# Refining a nanobody against Stage II sporulation protein E

Target, Stage II sporulation protein E from the Terrabacteria group (possibly a single domain): MNTDDKIKNLLIFSGTPSDSSEDFEYAEFFKNFVGKKIICGGSTASYISRELKIPIKMPNAKMSIDGLPPSFVMDGVNLVTEGVLTLSKAVEYLKTERVIGIDNPAGKLVEFLIDSDFISFVVGTGLNMNKINVLKLKSRKEIIDEIVLILQKKYSKKVSVQYIQ

Starting nanobody: QVQLVESGGGLVQAGGSLRLSCAASGFIKEILVMRWYRQAPGKEREWVAAIFLIQGPTYYADSVKGRFTISRDNAKNTVYLQMNSLKPEDTAVYYCNVKAQQRSNIARNYWGQGTQVTVSA

Modelled complex:
Amino acid sequence: MNTDDKIKNLLIFSGTPSDSSEDFEYAEFFKNFVGKKIICGGSTASYISRELKIPIKMPNAKMSIDGLPPSFVMDGVNLVTEGVLTLSKAVEYLKTERVIGIDNPAGKLVEFLIDSDFISFVVGTGLNMNKINVLKLKSRKEIIDEIVLILQKKYSKKVSVQYIQ
Amino acid sequence: QVQLVESGGGLVQAGGSLRLSCAASGFIKEILVMRWYRQAPGKEREWVAAIFLIQGPTYYADSVKGRFTISRDNAKNTVYLQMNSLKPEDTAVYYCNVKAQQRSNIARNYWGQGTQVTVSA
């Protein structure tokens, strides 16, 4: 029996709640989500790892691929990547329709996005006083807004995005 | 401006039940998480229960699991807390909290003023 008619849900966490008192609730929600689960961001991985007591493991062979920070491994999580740089590269791949067979963290992220029917983003929008941002680097929110629009308009995906403080 | 109005508190004997409700009003684009907290005299406010919009899961503090049930009515923007098998230790002011979007697409937390629950031995 082919199971391809099963609805494929994807949850993506990027960024943290502004108030760490919410970390437990969001970690538990992430843990129990029915579907594929991705973390995009080191601080996001850190709080999920702390709250769920699931260690972050570095793959032995991966330091940097195609100028991207390496992905990591966490039990029960389908992909753990760095945040802004990896998300920015994913935008490029989605725009140019390079969405299959790219062996780097952004390529893997894009494959999950394209393989999914419903995609839910939960995005922390904490105020990071980051001097690099004055050099015209896009914020996490700006990059994810762009990904959401591309997924909806170009790939006809059902996308929910929750920006949280 | 989002406003939260709790109701249903009161005095009840141990073993009894109460149902709290909290209605959110004002311009609300979407409510992402609805929660109950409580604060007993001389103690810090503690989380009691939450219900998430995505897939609708519910979560409870260990002290209330099996006795309390959180639910929501999306049409009324209302969250409920059914409290059964109440114990004197449940005596507290119960606060409603919602994480909601208004005009901005960034969701923020809003708090009610609280409703007193008193459980007599």
């Amino acid at each position: 029996m082919n199971t391809d008619d099963k609805i494929k849900n994807l949850l993506i966490f990027s960024g943290t709640p502004s108030d760490s008192s919410e970390d437990f609730e969001y970690a538990e929600f992430f843990k129990n989500f029915v579907g594929k689960k991705i973390i995009c961001g080191g601080s996001t991985a850190s709080y999920i790892s702390r709250e769920l007591k699931i260690p972050i493991k570095m793959p032995n062979a991966k330091m940097s691929i195609d100028g991207l920070p390496p992905s990591f491994v966490m039990d029960g999580v389908n992909l753990v990547t760095e945040g802004v740089l990896t998300l920015s590269k994913a935008v490029e791949y989605l725009k140019t329709e390079r969405v299959i067979g790219i062996d780097n963290p952004a390529g893997k992220l894009v494959e999950f996005l394209i393989d999914s029917d419903f995609i839910s983003f939960v995005v922390g929008t904490g105020l990071n006083m980051n001097k690099i941002n004055v050099l015209k680097l896009k914020s996490r929110k700006e990059i994810i807004d762009e990904i959401v629009l591309i997924l909806q308009k170009k790939y006809s995906k059902k996308v929910s995005v929750q920006y949280i403080q | 401006q989002v406003q939260l109005v709790e109701s249903g508190g009161g005095l009840v004997q141990a073993g009894g039940s109460l149902r709290l409700s909290c209605a959110a009003s004002g311009f609300i684009k979407e409510i992402l998480v609805m929660r109950w907290y409580r604060q007993a005299p001389g103690k810090e406010r503690e989380w009691v229960a939450a219900i998430f919009l995505i897939q609708g899961p519910t979560y409870y503090a260990d002290s209330v699991k099996g006795r309390f049930t959180i639910s929501r009515d999306n049409a009324k923007n209302t969250v409920y807390l059914q409290m059964n098998s109440l114990k004197p230790e449940d005596t507290a002011v119960y606060y409603c909290n919602v994480k909601a979007q208004q005009r901005s697409n960034i969701a923020r937390n809003y708090w009610g003023q609280g409703t007193q629950v008193t459980v007599s031995a």

The target site combines a helix bearing acidic E22, E25 and E28 and aromatic Y26 and F29, a loop holding F33 and V34, and a strand leading to terminal Q165, with K141 nearby. Numbering is sequential along each chain, without an antibody scheme.

Every structure and binding effect here is computed, not measured. Each variant makes replacements in the working design, the best nanobody so far, and is compared with it.

## 1. L53S and A107I

L53 in CDR2 grazes target Q162, while A107 in CDR3 forms backbone hydrogen bonds with target Y163 and Q165. The predicted outcome is a large loss.

No reliable pose emerges. Branched isoleucine may crowd the backbone pairing, though serine could also be responsible.

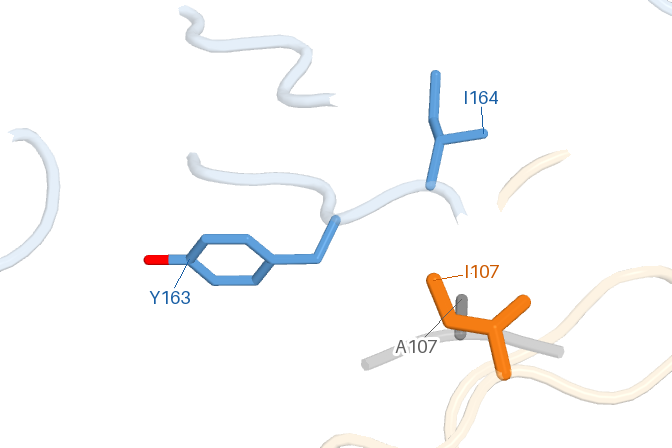
A107I beside target Y163 and I164, with the old side chain gray, the new one orange and target residues blue. In every panel, a dashed line is a polar contact in that particular model; the text follows the consensus of the predictions, so the two can differ.

## 2. F52I and Y59R

In CDR2, F52 rests against target E25, Y26 and F29, and Y59 against target E28 and F29. The replacements are expected to make the binder far inferior.

The model cannot place it confidently. Removing both rings probably strips much of the packing around target F29.

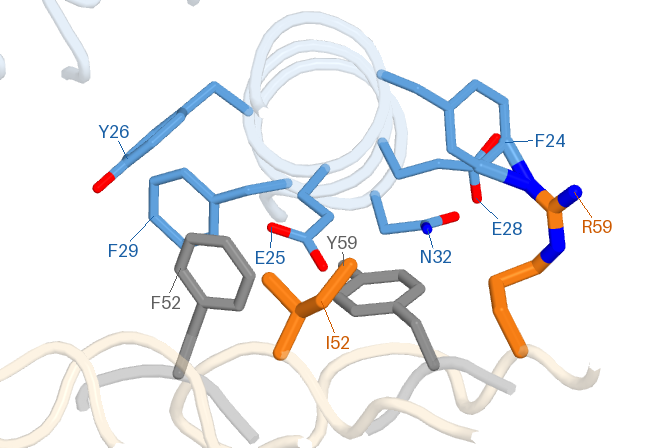
F52I and Y59R near target E25, Y26, E28 and F29.

## 3. F52Y and N105D

F52 lies on the target helix, and N105 in CDR3 only brushes target K141, D145 and Y163. The variant outperforms the working design in the prediction, and both replacements are kept.

Y52 retains the ring's packing and adds a hydrogen bond to target E25. D105 forms a salt bridge with target K141, despite the like charge of target D145 nearby. Either could contribute.

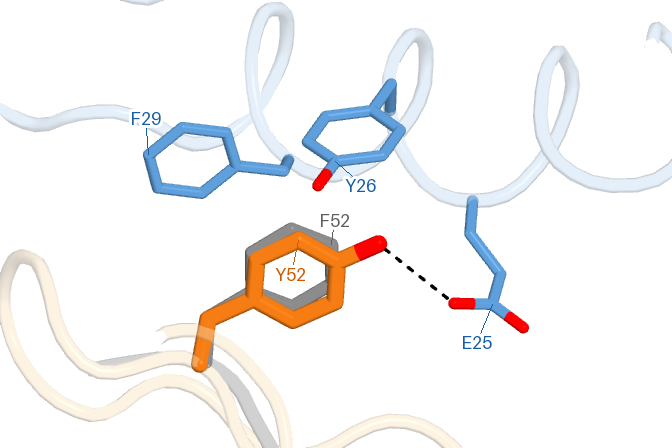
F52Y with target E25, Y26 and F29.

## 4. Q55F and I106S

Q55 in CDR2 touches target F33 and V34 and hydrogen-bonds to the V34 backbone. I106 in CDR3 meets target T125 and Q165. The modelled interaction suffers badly.

The pose is uncertain. Phenylalanine's side chain cannot make that hydrogen bond and serine offers little packing surface, so both are plausible causes.

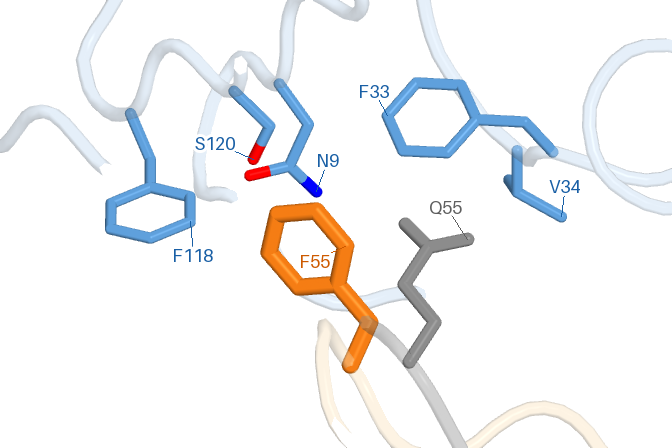
Q55F near target F33 and V34.

## 5. L32V and R35L

In CDR1, L32 contacts target Q162, and R35 forms salt bridges with target E22 and E25. This variant is predicted to bind much worse.

No convincing complex forms. Leucine probably leaves the glutamates without a charge partner, although the smaller valine may also matter.

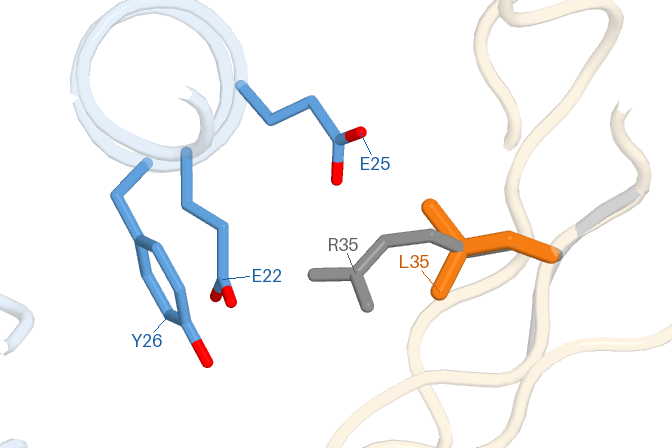
R35L near target E22, E25 and Y26, overlaid on the earlier design's pose.

## 6. L53E and P57Q

L53 lightly touches target Q162, and P57 in CDR2 sits against target F29. The computed outcome is a loss.

E53 hydrogen-bonds to target Q162 and Q57 to the backbone of target N32, but position 57 leaves F29. Exposed hydrogen bonds compete with water and may not repay the lost packing and proline rigidity.

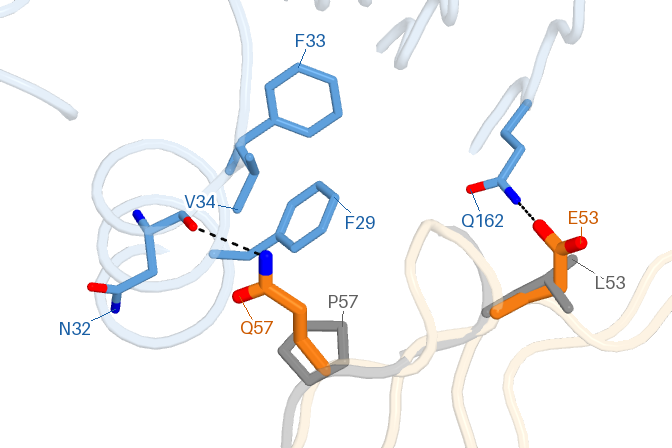
P57Q and L53E with target F29, N32 and Q162.

## 7. D105E and R108H

D105 pairs with target K141, while R108 in CDR3 lies against target Q165 and hydrogen-bonds to it. The replacements are expected to leave the binder inferior.

E105 touches K141 without a salt bridge, and H108 keeps the hydrogen bond but not the packing. Framework W47 also loses packing on target E25. These losses may add up.

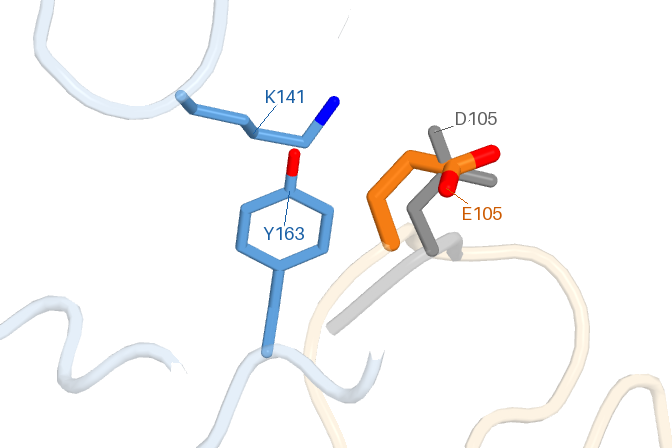
D105E beside target K141 and Y163.

## 8. I54V and D105E

I54 in CDR2 nestles among target F29, F33 and Q162, and D105 pairs with target K141. In the model, the variant underperforms by a wide margin.

This time E105 keeps the salt bridge, while V54 no longer reaches Q162. Valine may underfill the hydrophobic patch, though the contacts hardly explain so large a drop.

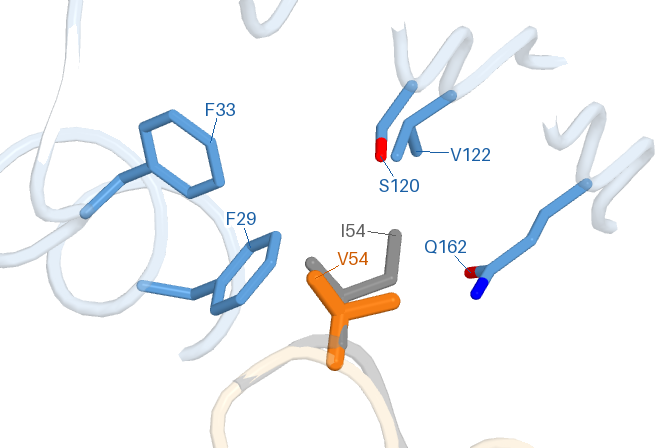
I54V with target F29, F33 and Q162.

## 9. A50P and Y59R

A50 in CDR2 skims target E25, and Y59 covers target E28 and F29. The predicted interaction suffers severely.

P50 presses on E25, while R59 contacts target F24 and forms a salt bridge with E28. The pose shifts, however, and Y52 loses packing on target E25 and Y26. The new charge pair apparently cannot compensate.

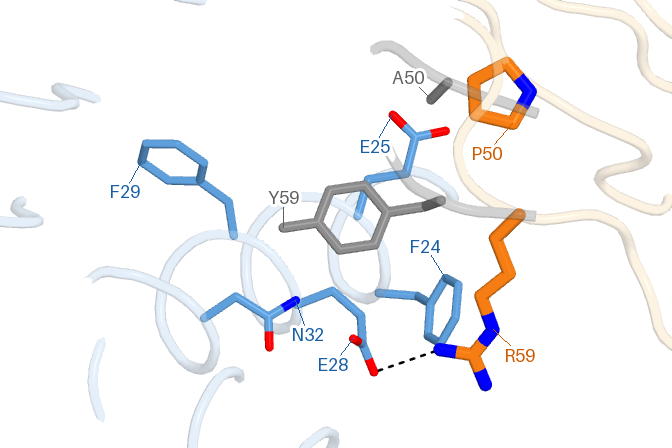
Y59R and A50P near target F24, E25, E28 and F29.

## 10. E30R and L32F

E30 in CDR1 has no stable target contact, and L32 touches only target Q162. This variant is predicted to bind better and becomes the working design.

F32 spans target Y26, V122, Q162 and I164, probably filling hydrophobic space between helix and strands. R30 contacts target Q162 and hydrogen-bonds to the backbone of target V161. Together they seem to outweigh the contacts lost by W47 and I54.

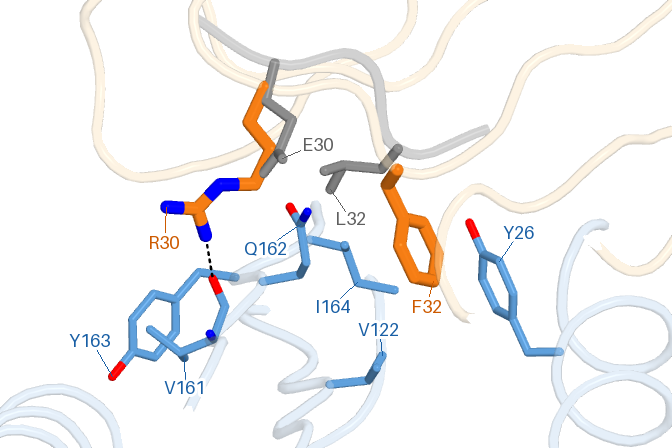
L32F and E30R with target Y26, V122, V161, Q162 and I164.

## 11. I31Y and Y59D

I31 in CDR1 grazes target Q162, and Y59 rests on target E28. The computed outcome is a heavy loss.

No dependable pose is found. Aspartate would face the like charge of E28, and the bulky tyrosine might disturb CDR1.

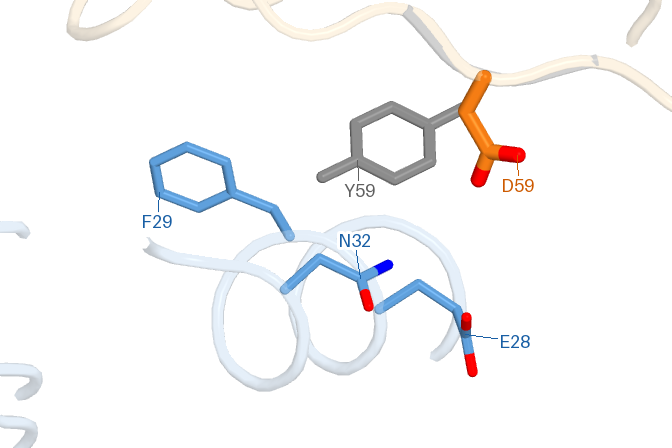
Y59D near target E28, F29 and N32, overlaid on the earlier design's pose.

## 12. Y59F and K99L

Y59 contacts target E28. K99 in CDR3 forms a salt bridge with target E22, touches target I164 and hydrogen-bonds to the backbone of target Q165. The replacements leave predicted binding on par, and neither is adopted.

F59 reaches target E28, F29 and N32. L99 lies against target Y26 and I164 but gives up lysine's polar bonds, and R108 leaves Q165. Added packing may offset these losses.

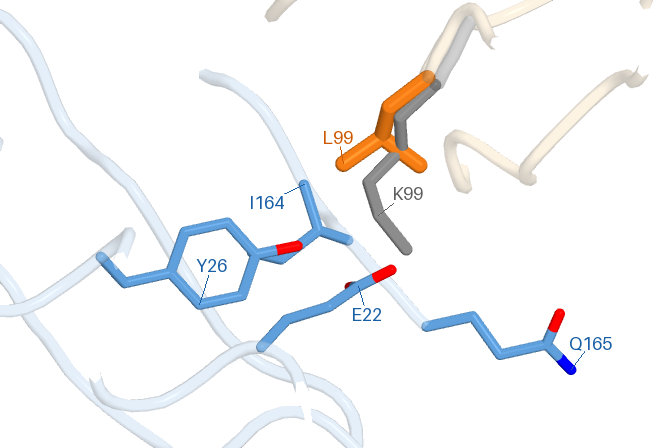
K99L with target E22, Y26, I164 and Q165.

## 13. F32I and P57A

F32 spans target Y26, V122, Q162 and I164, and P57 meets target F29. The variant falls far short of the working design in the prediction.

I32 retains only Q162, and A57 scarcely reaches F29. Both smaller side chains probably leave hydrophobic surface uncovered.

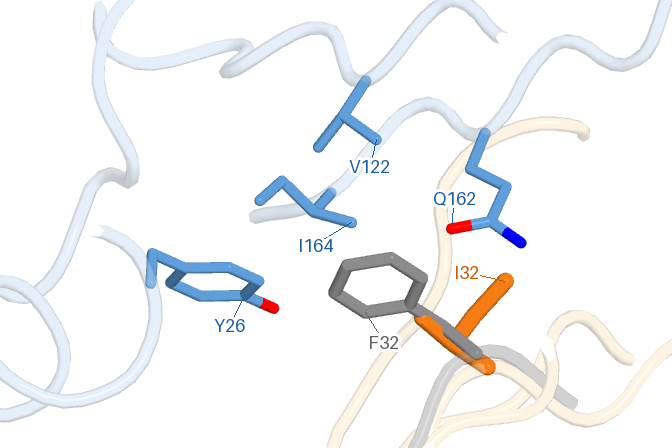
F32I with target Y26, V122, Q162 and I164.

## 14. D105G and N109L

D105 pairs with target K141, and N109 in CDR3 hydrogen-bonds to target E22. The modelled interaction suffers.

G105 merely brushes target Y163, and L109 makes only faint contact with E22. Leucine is a poor partner for a carboxylate, and glycine may loosen the loop.

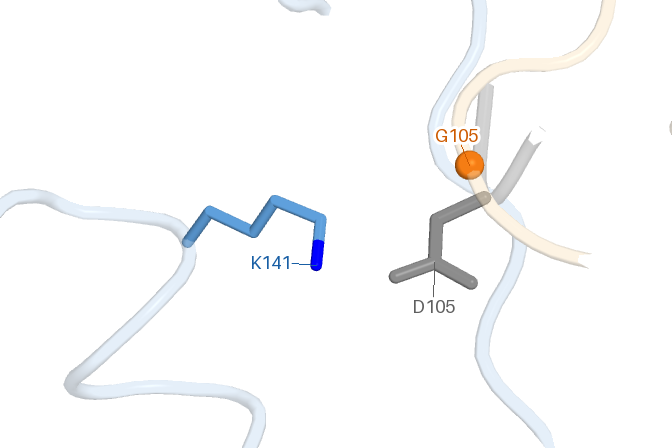
D105G beside target K141.

## 15. G56D and Y59F

G56 in CDR2 makes no lasting target contact, and Y59 touches target E28. This variant is expected to bind better, and both replacements carry forward.

F59 again covers target E28, F29 and N32, now with K99 intact. That broader packing is a plausible explanation. D56 stays clear of the target, but could help indirectly.

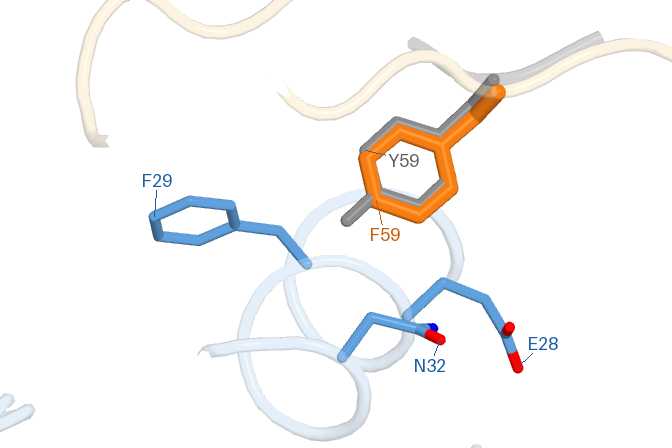
Y59F with target E28, F29 and N32.

## 16. R35F and F59Y

R35 forms salt bridges with target E22 and E25 and hydrogen-bonds to target Y26. F59 covers target E28, F29 and N32. The predicted outcome is a large loss.

The binder has no trustworthy pose. Earlier working designs tolerate Y59, so suspicion falls on losing the arginine, as in variant 5.

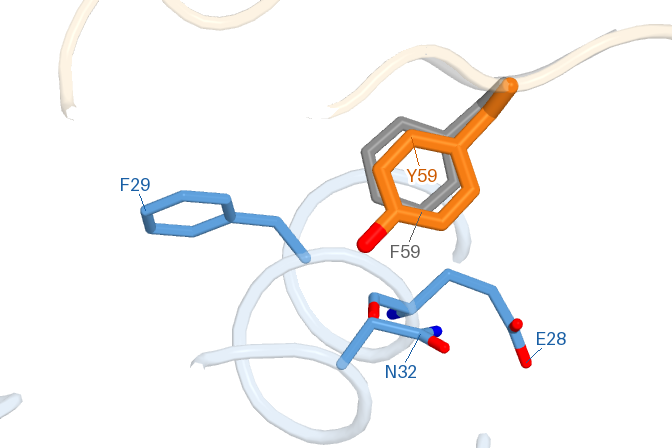
F59Y near target E28, F29 and N32, overlaid on the earlier design's pose.

## 17. Y52F and D105S

Y52 hydrogen-bonds to target E25 while lying across E25, Y26 and F29, and D105 pairs with target K141. The replacements are predicted to leave the binder on par, so the working design stands.

F52 preserves the packing without the hydrogen bond, and S105 only grazes target K141 and Y163. Neither polar interaction appears essential in this background.

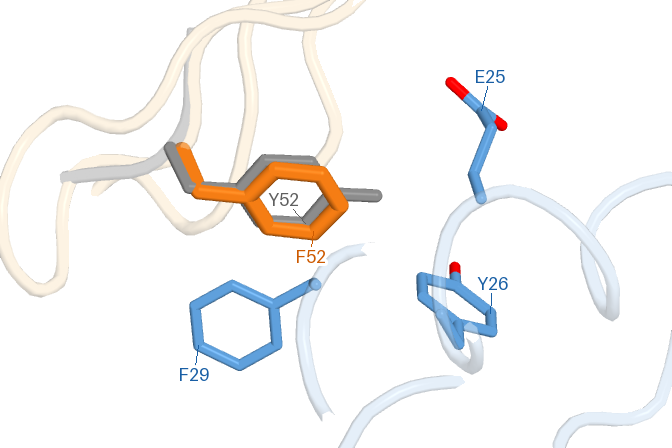
Y52F with target E25, Y26 and F29.

## The resulting design

Variant 15 is the overall best. It carries E30R, L32F, F52Y, G56D, Y59F and N105D, has a confidently modelled interface, and is predicted to bind far better than the start.

Final nanobody: QVQLVESGGGLVQAGGSLRLSCAASGFIKRIFVMRWYRQAPGKEREWVAAIYLIQDPTFYADSVKGRFTISRDNAKNTVYLQMNSLKPEDTAVYYCNVKAQQRSDIARNYWGQGTQVTVSA

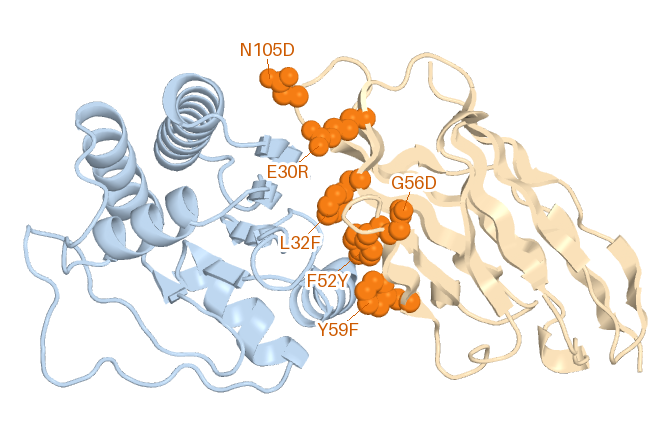
The final complex, with the target pale blue, the binder pale orange and side chains that differ from the start as orange spheres.

## What this target wants

Because replacements came in pairs, individual preferences are inferences. The predictions favor broad hydrophobic packing: binder F32 between target Y26, V122 and I164, aromatic rings at binder positions 52 and 59 along the helix, and binder I54 and P57 against target F29.

They also favor polar partners for the acidic patch, above all binder R35 facing target E22 and E25, supported by binder K99 and N109. Binder Q55, A107 and R30 suit the exposed target backbone at V34 and along the terminal strand. Binder D105 complements target K141, though serine appears tolerable there.

The predictions argue against hydrophobic residues at binder position 35, charges at 59, shrinking 32, 54 or 57, and bulk at 107. A new hydrogen bond or salt bridge is not expected to help when it costs established packing.